User: A tyrosine on a target helix, surrounded by hydrophobic binder side chains, marks this site on an IPExxxVDY family protein from Bacteroidota.

Target: MSKKLSKNIDYFEEYHILAIVSHLKDYNLCYHINLDLALDLVKYEDLIFALPSVEESSFSWYYFADKVSRTFYYLIGNKGENSNLISSQKTVDYFFLIKNPVNYQLIKSIASRLRTIPNITAVFDFNIRQFKDMDLLLETNELHELEYINRRLSKDSL

Starting minibinder: HEELSIKEKIEEAYEEFKEDGGFEELAKKYKEESDGKMSAEELAEKVSEEMLAEFEEYIDELDPDEFNEFLRYFYNDFRSEFVDAVEEILQ

Backbone model:
């Protein structure tokens, strides 16, 4: 008898998303996040993403891996050339995706500190299950992260 | 056709801004707007935003590695110099 525990494991429980409304350019926002949260987000190639039946768009993409806690941070633009990253959220400028936070208090602390940054209009929790195609987005993001890691490993081998 | 690196272009634009009295003009603008009551941190934010806007066309041409080096160089080295130059004029 083969029974799987996959029905009891919620794939999305590892991810938390904060939505950010701000007129800051992506690099200005990245600087403030790095300063206030003591992170080291760095820019890589834009994330290329398309919903079914929608033209591809590119979205700004910043990344930091905290290898001690195994928490991963992604600052992703919501406004592409042809579409939004999350189409129901047209007023959101950026999503701050956090994978494997040490606890929910980290998420609350991050949101609170982001709200103190000048020129951020709003920060709120985005319910990851509210977006029908979230699994496609997360899979695309994970492949993009792997591409980044592989490119860095190639540079180190030289 | 070879060209200067984007970082070198930005450094040249910074020095030209400095030589043209750009910091004096920026300090004058903020002194008039705040009547001299802006905190150092508020000033640093305004200066940073205006200077990055001056470089926007060069920033848009950078590849990711160049871009990350520019931002590290700007925020670690140039930003404090911008703020110091403006604060000295405001005092």
């Amino acid at each position: 008898m083969s029974k799987k525990l996959s029905k009891n494991i919620d794939y999305f429980e590892e991810y938390h998303i904060l939505a950010i409304v701000s007129h800051l350019k992506d690099y200005n926002l990245c600087y403030h996040i790095n300063l206030d949260l003591a992170l080291d987000l760095v820019k890589y190639e834009d994330l290329i993403f398309a919903l079914p039946s929608v033209e591809e768009s590119s979205f700004s993409w910043y990344y930091f891996a905290d290898k001690v806690s195994r928490t991963f941070y992604y600052l992703i633009g919501n406004k592409g050339e042809n579409s939004n990253l999350i189409s129901s959220q047209k007023t959101v400028d950026y999503f701050f995706l956090i994978k494997n936070p040490v606890n929910y208090q980290l998420i609350k602390s991050i949101a609170s500190r982001l709200r103190t940054i000048p020129n951020i209009t709003a920060v709120f929790d985005f319910n990851i299950r509210q977006f029908k195609d979230m699994d496609l987005l997360l899979e695309t993001n994970e492949l993009h992260e792997l591409e980044y890691i592989n490119r860095r490993l190639s540079k180190d081998s030289l | 056709h070879e060209e200067l690196s984007i970082k070198e272009k930005i450094e040249e634009a910074y020095e030209e801004f400095k030589e043209d009295g750009g910091f004096e003009e920026l300090a004058k603008k903020y002194k008039e707007e705040s009547d001299g009551k802006m905190s150092a941190e508020e000033l640093a934010e305004k200066v940073s935003e205006e200077m990055l806007a001056e470089f926007e066309e060069y920033i848009d041409e950078l590849d990711p590695d160049e871009f990350n080096e520019f931002l590290r160089y700007f925020y670690n080295d140039f930003r404090s110099e911008f703020v110091d130059a403006v604060e000295e004029i405001l005092q």

Expert: That is target Tyr27, which meets binder Leu52, Ile59, Phe67 and Leu71. All structures and outcomes here are computed predictions, unverified by experiment.

User: Each round mutates the incumbent, the best binder so far. Is glutamine in place of Glu45, with asparagine for Glu56, valine for Ile59 and tryptophan for Tyr75, beneficial, detrimental or neutral?

Expert: Strongly detrimental, as predicted. The original residues contact target His32, Lys25, Tyr27, Asn28 and Tyr31. The variant has no reliable pose, so contacts cannot identify the cause.

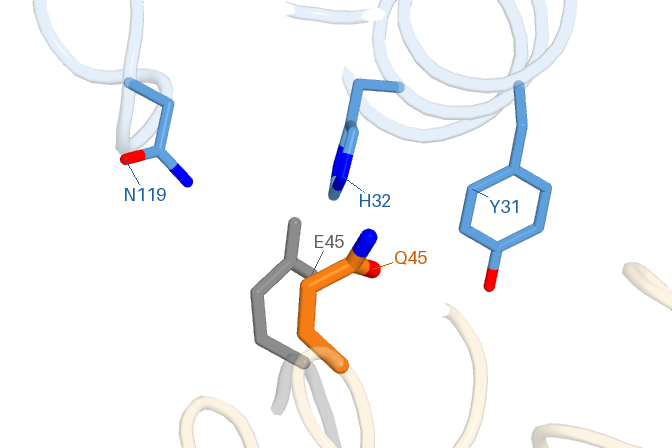
Glutamine (new, orange) in place of binder Glu45 (old, gray), with target Tyr31, His32 and Asn119 (blue). Here and below, any dashes link polar atoms that lie close in one sampled model; the text counts only contacts that most of the models share.

User: Does alanine in place of Leu52, with phenylalanine for Tyr75, reduce binding?

Expert: Yes, predicted binding falls sharply. No convincing pose emerges, perhaps because alanine covers less of target Tyr27 and phenylalanine lacks the hydroxyl that bonds to target Asn28.

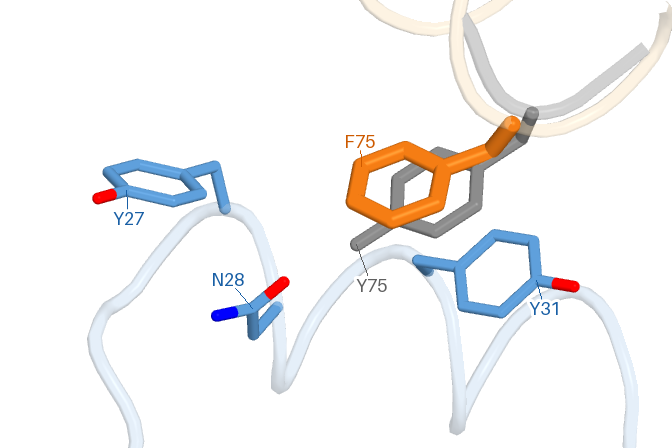
Phenylalanine in place of Tyr75, with target Tyr27, Asn28 and Tyr31.

User: With phenylalanine in place of Asn68 and alanine for Leu71, is binding tighter or looser?

Expert: Much looser, as modelled. Binder Asn68 hydrogen-bonds to the target's Lys43 backbone, and Leu71 rests against target Tyr27. The replacements probably sacrifice both, though their placement is uncertain.

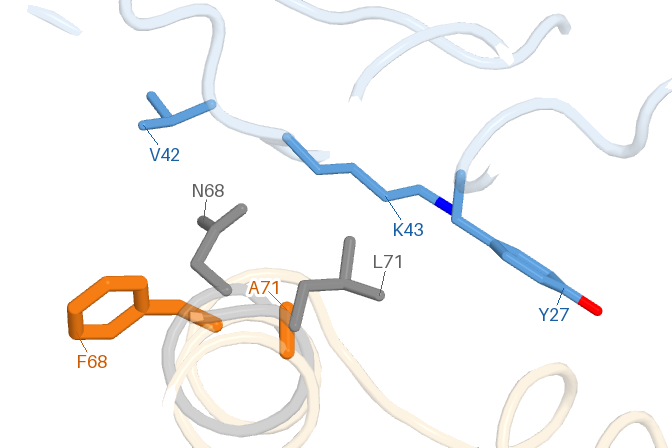
Phenylalanine in place of Asn68 and alanine for Leu71, overlaid on the earlier pose, with target Tyr27, Val42 and Lys43.

User: I need to at least match the incumbent. Does aspartate in place of Asn68, with threonine for Tyr75, clear that bar?

Expert: No, it is predicted to fall far short. The pose is unresolved, but aspartate cannot donate a hydrogen bond as asparagine can, and threonine may not reach target Tyr31.

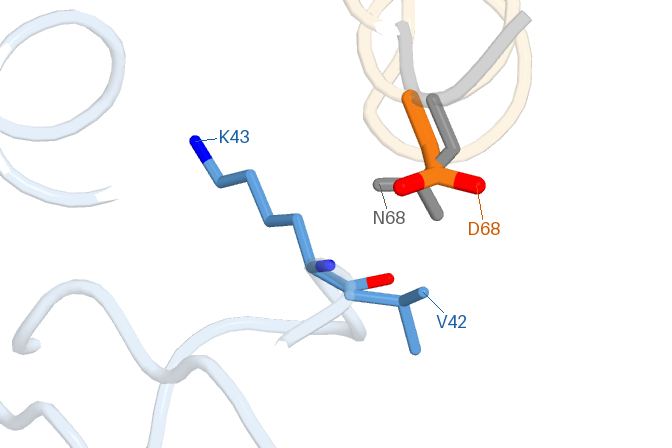
Aspartate in place of Asn68, overlaid on the earlier pose, with target Val42 and Lys43.

User: How would you label threonine in place of Glu2, with asparagine for Glu56, valine for Ile59 and phenylalanine for Tyr75?

Expert: Very detrimental in the prediction. Binder Glu2 has no steady contact, while the shorter residues at 56 and 59 may weaken the salt bridge to target Lys25 and packing against target Tyr27. No dependable pose confirms this.

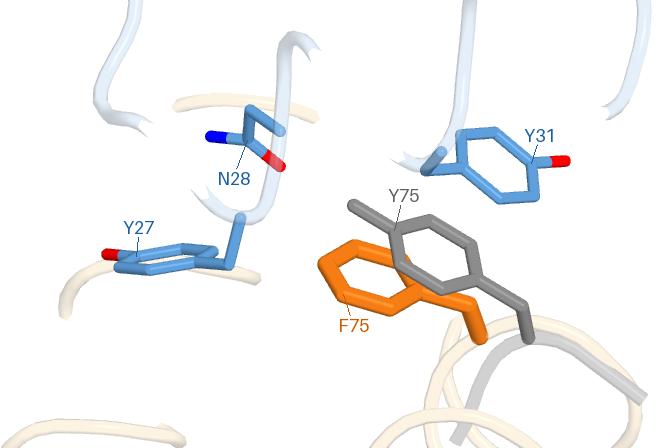
Phenylalanine in place of Tyr75, with target Tyr27, Asn28 and Tyr31.

User: Does methionine in place of Ala13, with proline for Glu45, glycine for Glu49 and phenylalanine for Tyr75, reduce binding?

Expert: No, predicted binding rises greatly, and this becomes the incumbent. The pose shifts. The glutamates' hydrogen bonds to target His32 and Asn119 give way to Pro45 against target Leu35 and a Gly49 backbone bond to target Asn28. Phe75 loses tyrosine's bond to that asparagine but spreads across target Tyr31, Asn34 and Leu35. Binder Ser48 gains a hydrogen bond to target Tyr31; Met13 makes no lasting contact.

Smaller residues plausibly let helix 3 settle closer. Phe75 also appears in two losing variants, so context seems to matter.

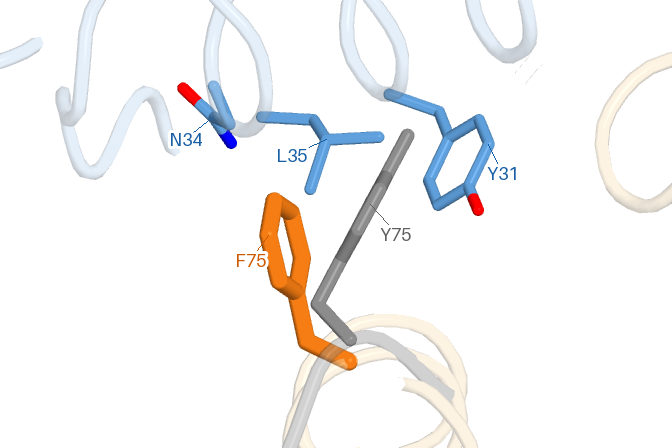
Phenylalanine in place of Tyr75, the old binder overlaid on the new pose, with target Tyr31, Asn34 and Leu35.

User: Tighter or looser with arginine in place of Leu52, lysine for Ile59, tryptophan for Phe67 and isoleucine for Arg72?

Expert: Far looser, by prediction. The first three originally surround target Tyr27, where burying charges is probably costly, and Arg72 pairs with target Asp40. The variant cannot be placed reliably.

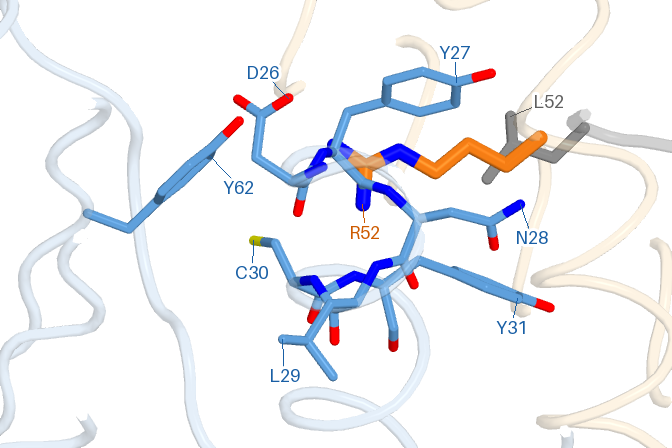
Arginine in place of Leu52, overlaid on the earlier pose, with target Tyr27, Asn28, Tyr31 and neighbours.

User: Does glutamine in place of Ile59, with leucine for Phe67, serine for Asn68 and isoleucine for Leu71, at least equal the incumbent?

Expert: No, its computed binding is much weaker. Glutamine may suit target Tyr27 poorly, and serine may miss the target's Lys43 backbone, but the new contacts are unknown.

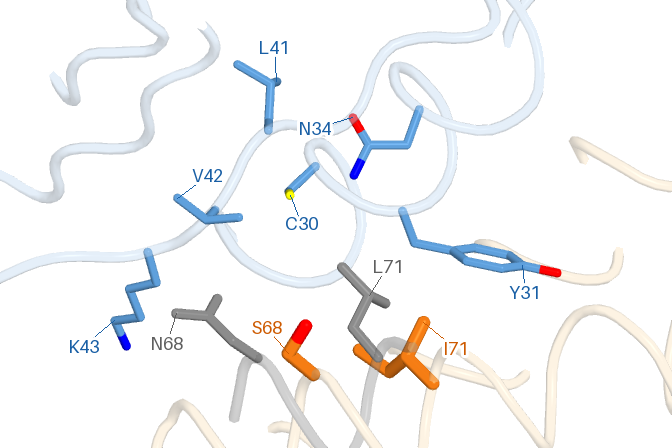
Serine in place of Asn68 and isoleucine for Leu71, overlaid on the earlier pose, with target Tyr31, Val42, Lys43 and neighbours.

User: Which label fits aspartate in place of Glu50, with isoleucine for Pro64, glutamine for Phe67 and leucine for Phe75?

Expert: Highly beneficial, as predicted, and all four carry forward. Ile64 extends proline's packing on target Lys43 and Tyr44 to target Glu45. Gln67 trades packing against target Tyr27, Lys43 and Tyr62 for a hydrogen bond to that lysine, plausibly suiting this polar edge. Leu75 retains target Tyr31 and Leu35, and Asp50 newly grazes target Asn119.

Elsewhere, binder Tyr30 reaches target Pro118, binder Lys46 bonds to the target's Thr116 backbone, and binder Asp60 takes over Glu56's salt bridge to target Lys25. No single mutation can take the credit.

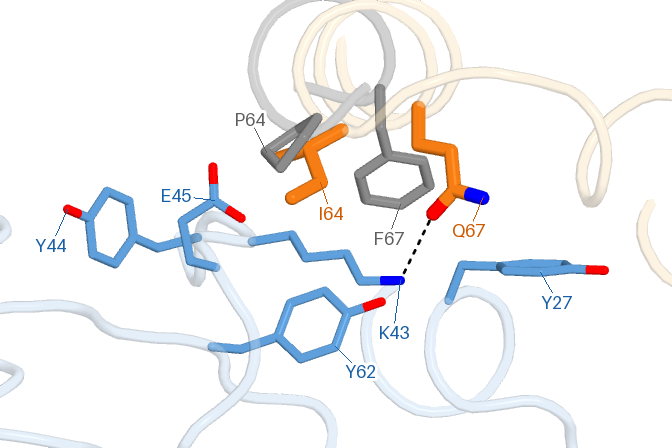
Isoleucine in place of Pro64 and glutamine for Phe67, with target Tyr27, Lys43, Tyr44, Glu45 and Tyr62.

User: Does methionine in place of Tyr30, with glutamate for Gln67, weaken binding?

Expert: Yes, greatly, in the model. Met30 loses target Pro118. Glu67 forms a salt bridge with target Lys43 but approaches the negative target Asp26. Repulsion, lost packing or both may outweigh the gain.

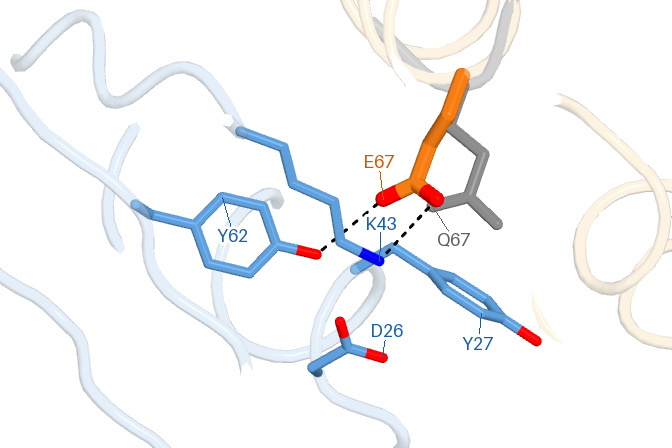
Glutamate in place of Gln67, with target Asp26, Tyr27, Lys43 and Tyr62.

User: Is binding tighter or looser with glutamine in place of Pro45, aspartate for Gly49, valine for Ile59 and proline for Ile64?

Expert: It is expected to be much looser. Gln45 leaves target Leu35 for Pro118, Asp49 loses the backbone bond to target Asn28, and Pro64 gives up target Glu45. Val59 still meets target Tyr27. Added bulk may push helix 3 away.

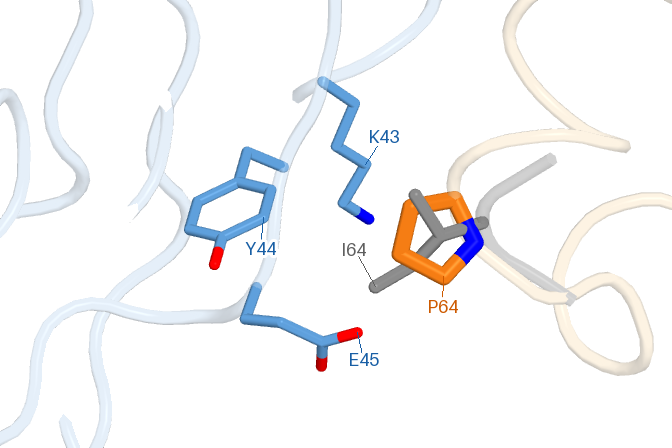
Proline in place of Ile64, with target Lys43, Tyr44 and Glu45.

User: Does methionine in place of Leu52, with valine for Ile89, meet the incumbent's standard?

Expert: Yes, it surpasses it in predicted binding, and both mutations stay. Met52 keeps leucine's contacts with target Asn28 and Tyr31 and adds target Tyr27, which binder Leu71 also regains. Position 89 has no steady contact either way, so flexible methionine is the likelier cause.

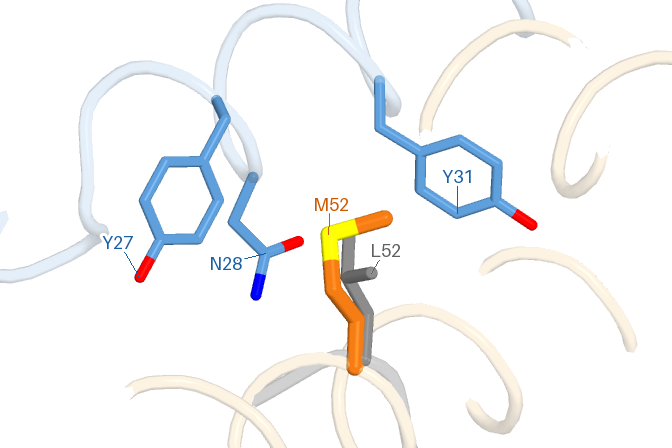
Methionine in place of Leu52, with target Tyr27, Asn28 and Tyr31.

User: Beneficial, detrimental or neutral: asparagine in place of both Glu56 and Asp60, leucine for Ile64 and arginine for Asn68?

Expert: Severely detrimental, as computed. No trustworthy pose results. Neutralizing Asp60 would remove its salt bridge to target Lys25, and arginine may fit poorly beside the positive target Lys43.

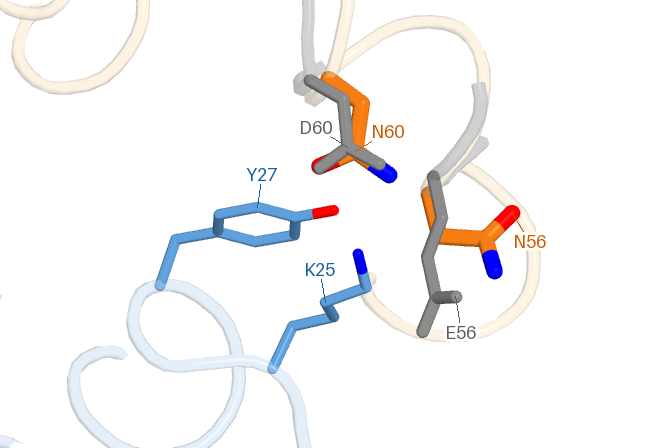
Asparagine in place of Asp60 and Glu56, overlaid on the earlier pose, with target Lys25 and Tyr27.

User: Does threonine in place of Lys46, with valine for Ser48, asparagine for Gly49 and leucine for Ala53, reduce binding?

Expert: Yes, predicted binding drops steeply. The first three lose hydrogen bonds to target Thr116, Tyr31 and Asn28 respectively, and Asn49's new bond to target His32 apparently cannot compensate. Leu53, like alanine, only brushes target Asn28.

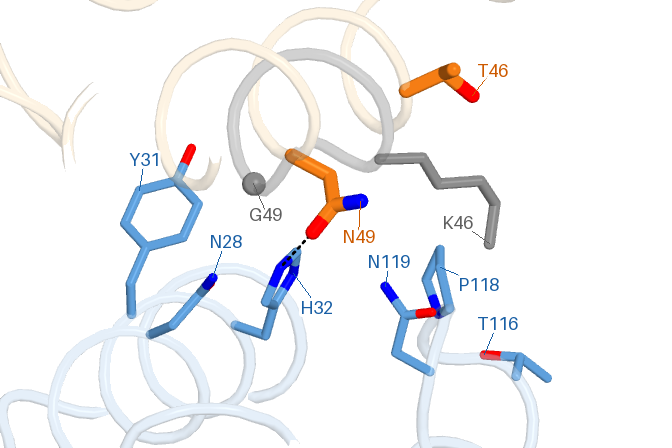
Asparagine in place of Gly49 and threonine for Lys46, with target Asn28, His32, Thr116 and neighbours.

User: Does glutamate in place of Asp60, with valine for Ile64, hold up against the incumbent?

Expert: Yes, predicted binding is about equal, so the incumbent stays. Glu60 preserves the bonds to target Lys25 and Tyr27 and adds packing on that ring. Val64 loses target Glu45 but keeps target Lys43 and Tyr44. Conserving charge and branching seems sufficient.

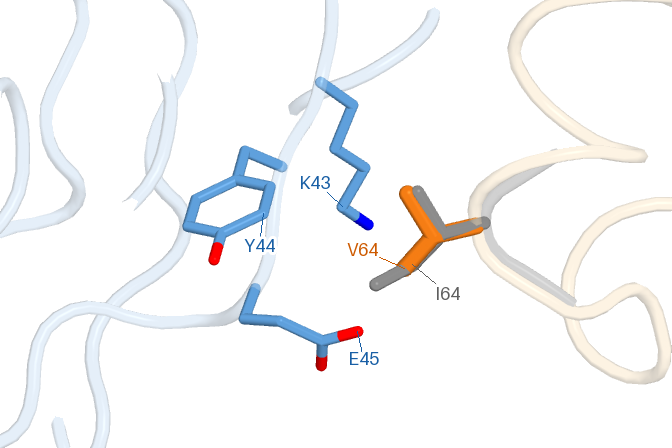
Valine in place of Ile64, with target Lys43, Tyr44 and Glu45.

User: Which design is best overall, and what does this target want?

Expert: The round twelve design, predicted to bind far better than the start: HEELSIKEKIEEMYEEFKEDGGFEELAKKYKEESDGKMSAEELAPKVSGDMMAEFEEYIDELDIDEQNEFLRYFLNDFRSEFVDAVEEVLQ

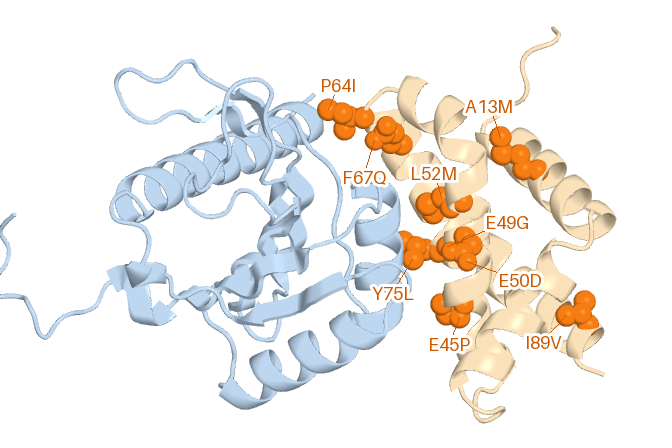
The final complex, target pale blue and binder pale orange, with side chains that differ from the start as orange spheres.

The predictions favor hydrophobic cover for target Tyr27, Tyr31 and Leu35, supplied by binder Met52, Ile59, Leu71 and Leu75. They also favor compact binder residues at 45 and 49, namely proline and glycine, a branched hydrophobic one at 64, and Tyr30 against target Pro118.

Around that core, they favor an acid at binder position 60 for target Lys25, neutral amides at 67 and 68 for target Lys43, and hydrogen bonds from binder Lys46 and Ser48. They disfavor charges at 52 and 59, an acid near target Asp26, larger residues at 49, and replacing binder Asn68. Because the mutations come in groups, each preference remains an inference.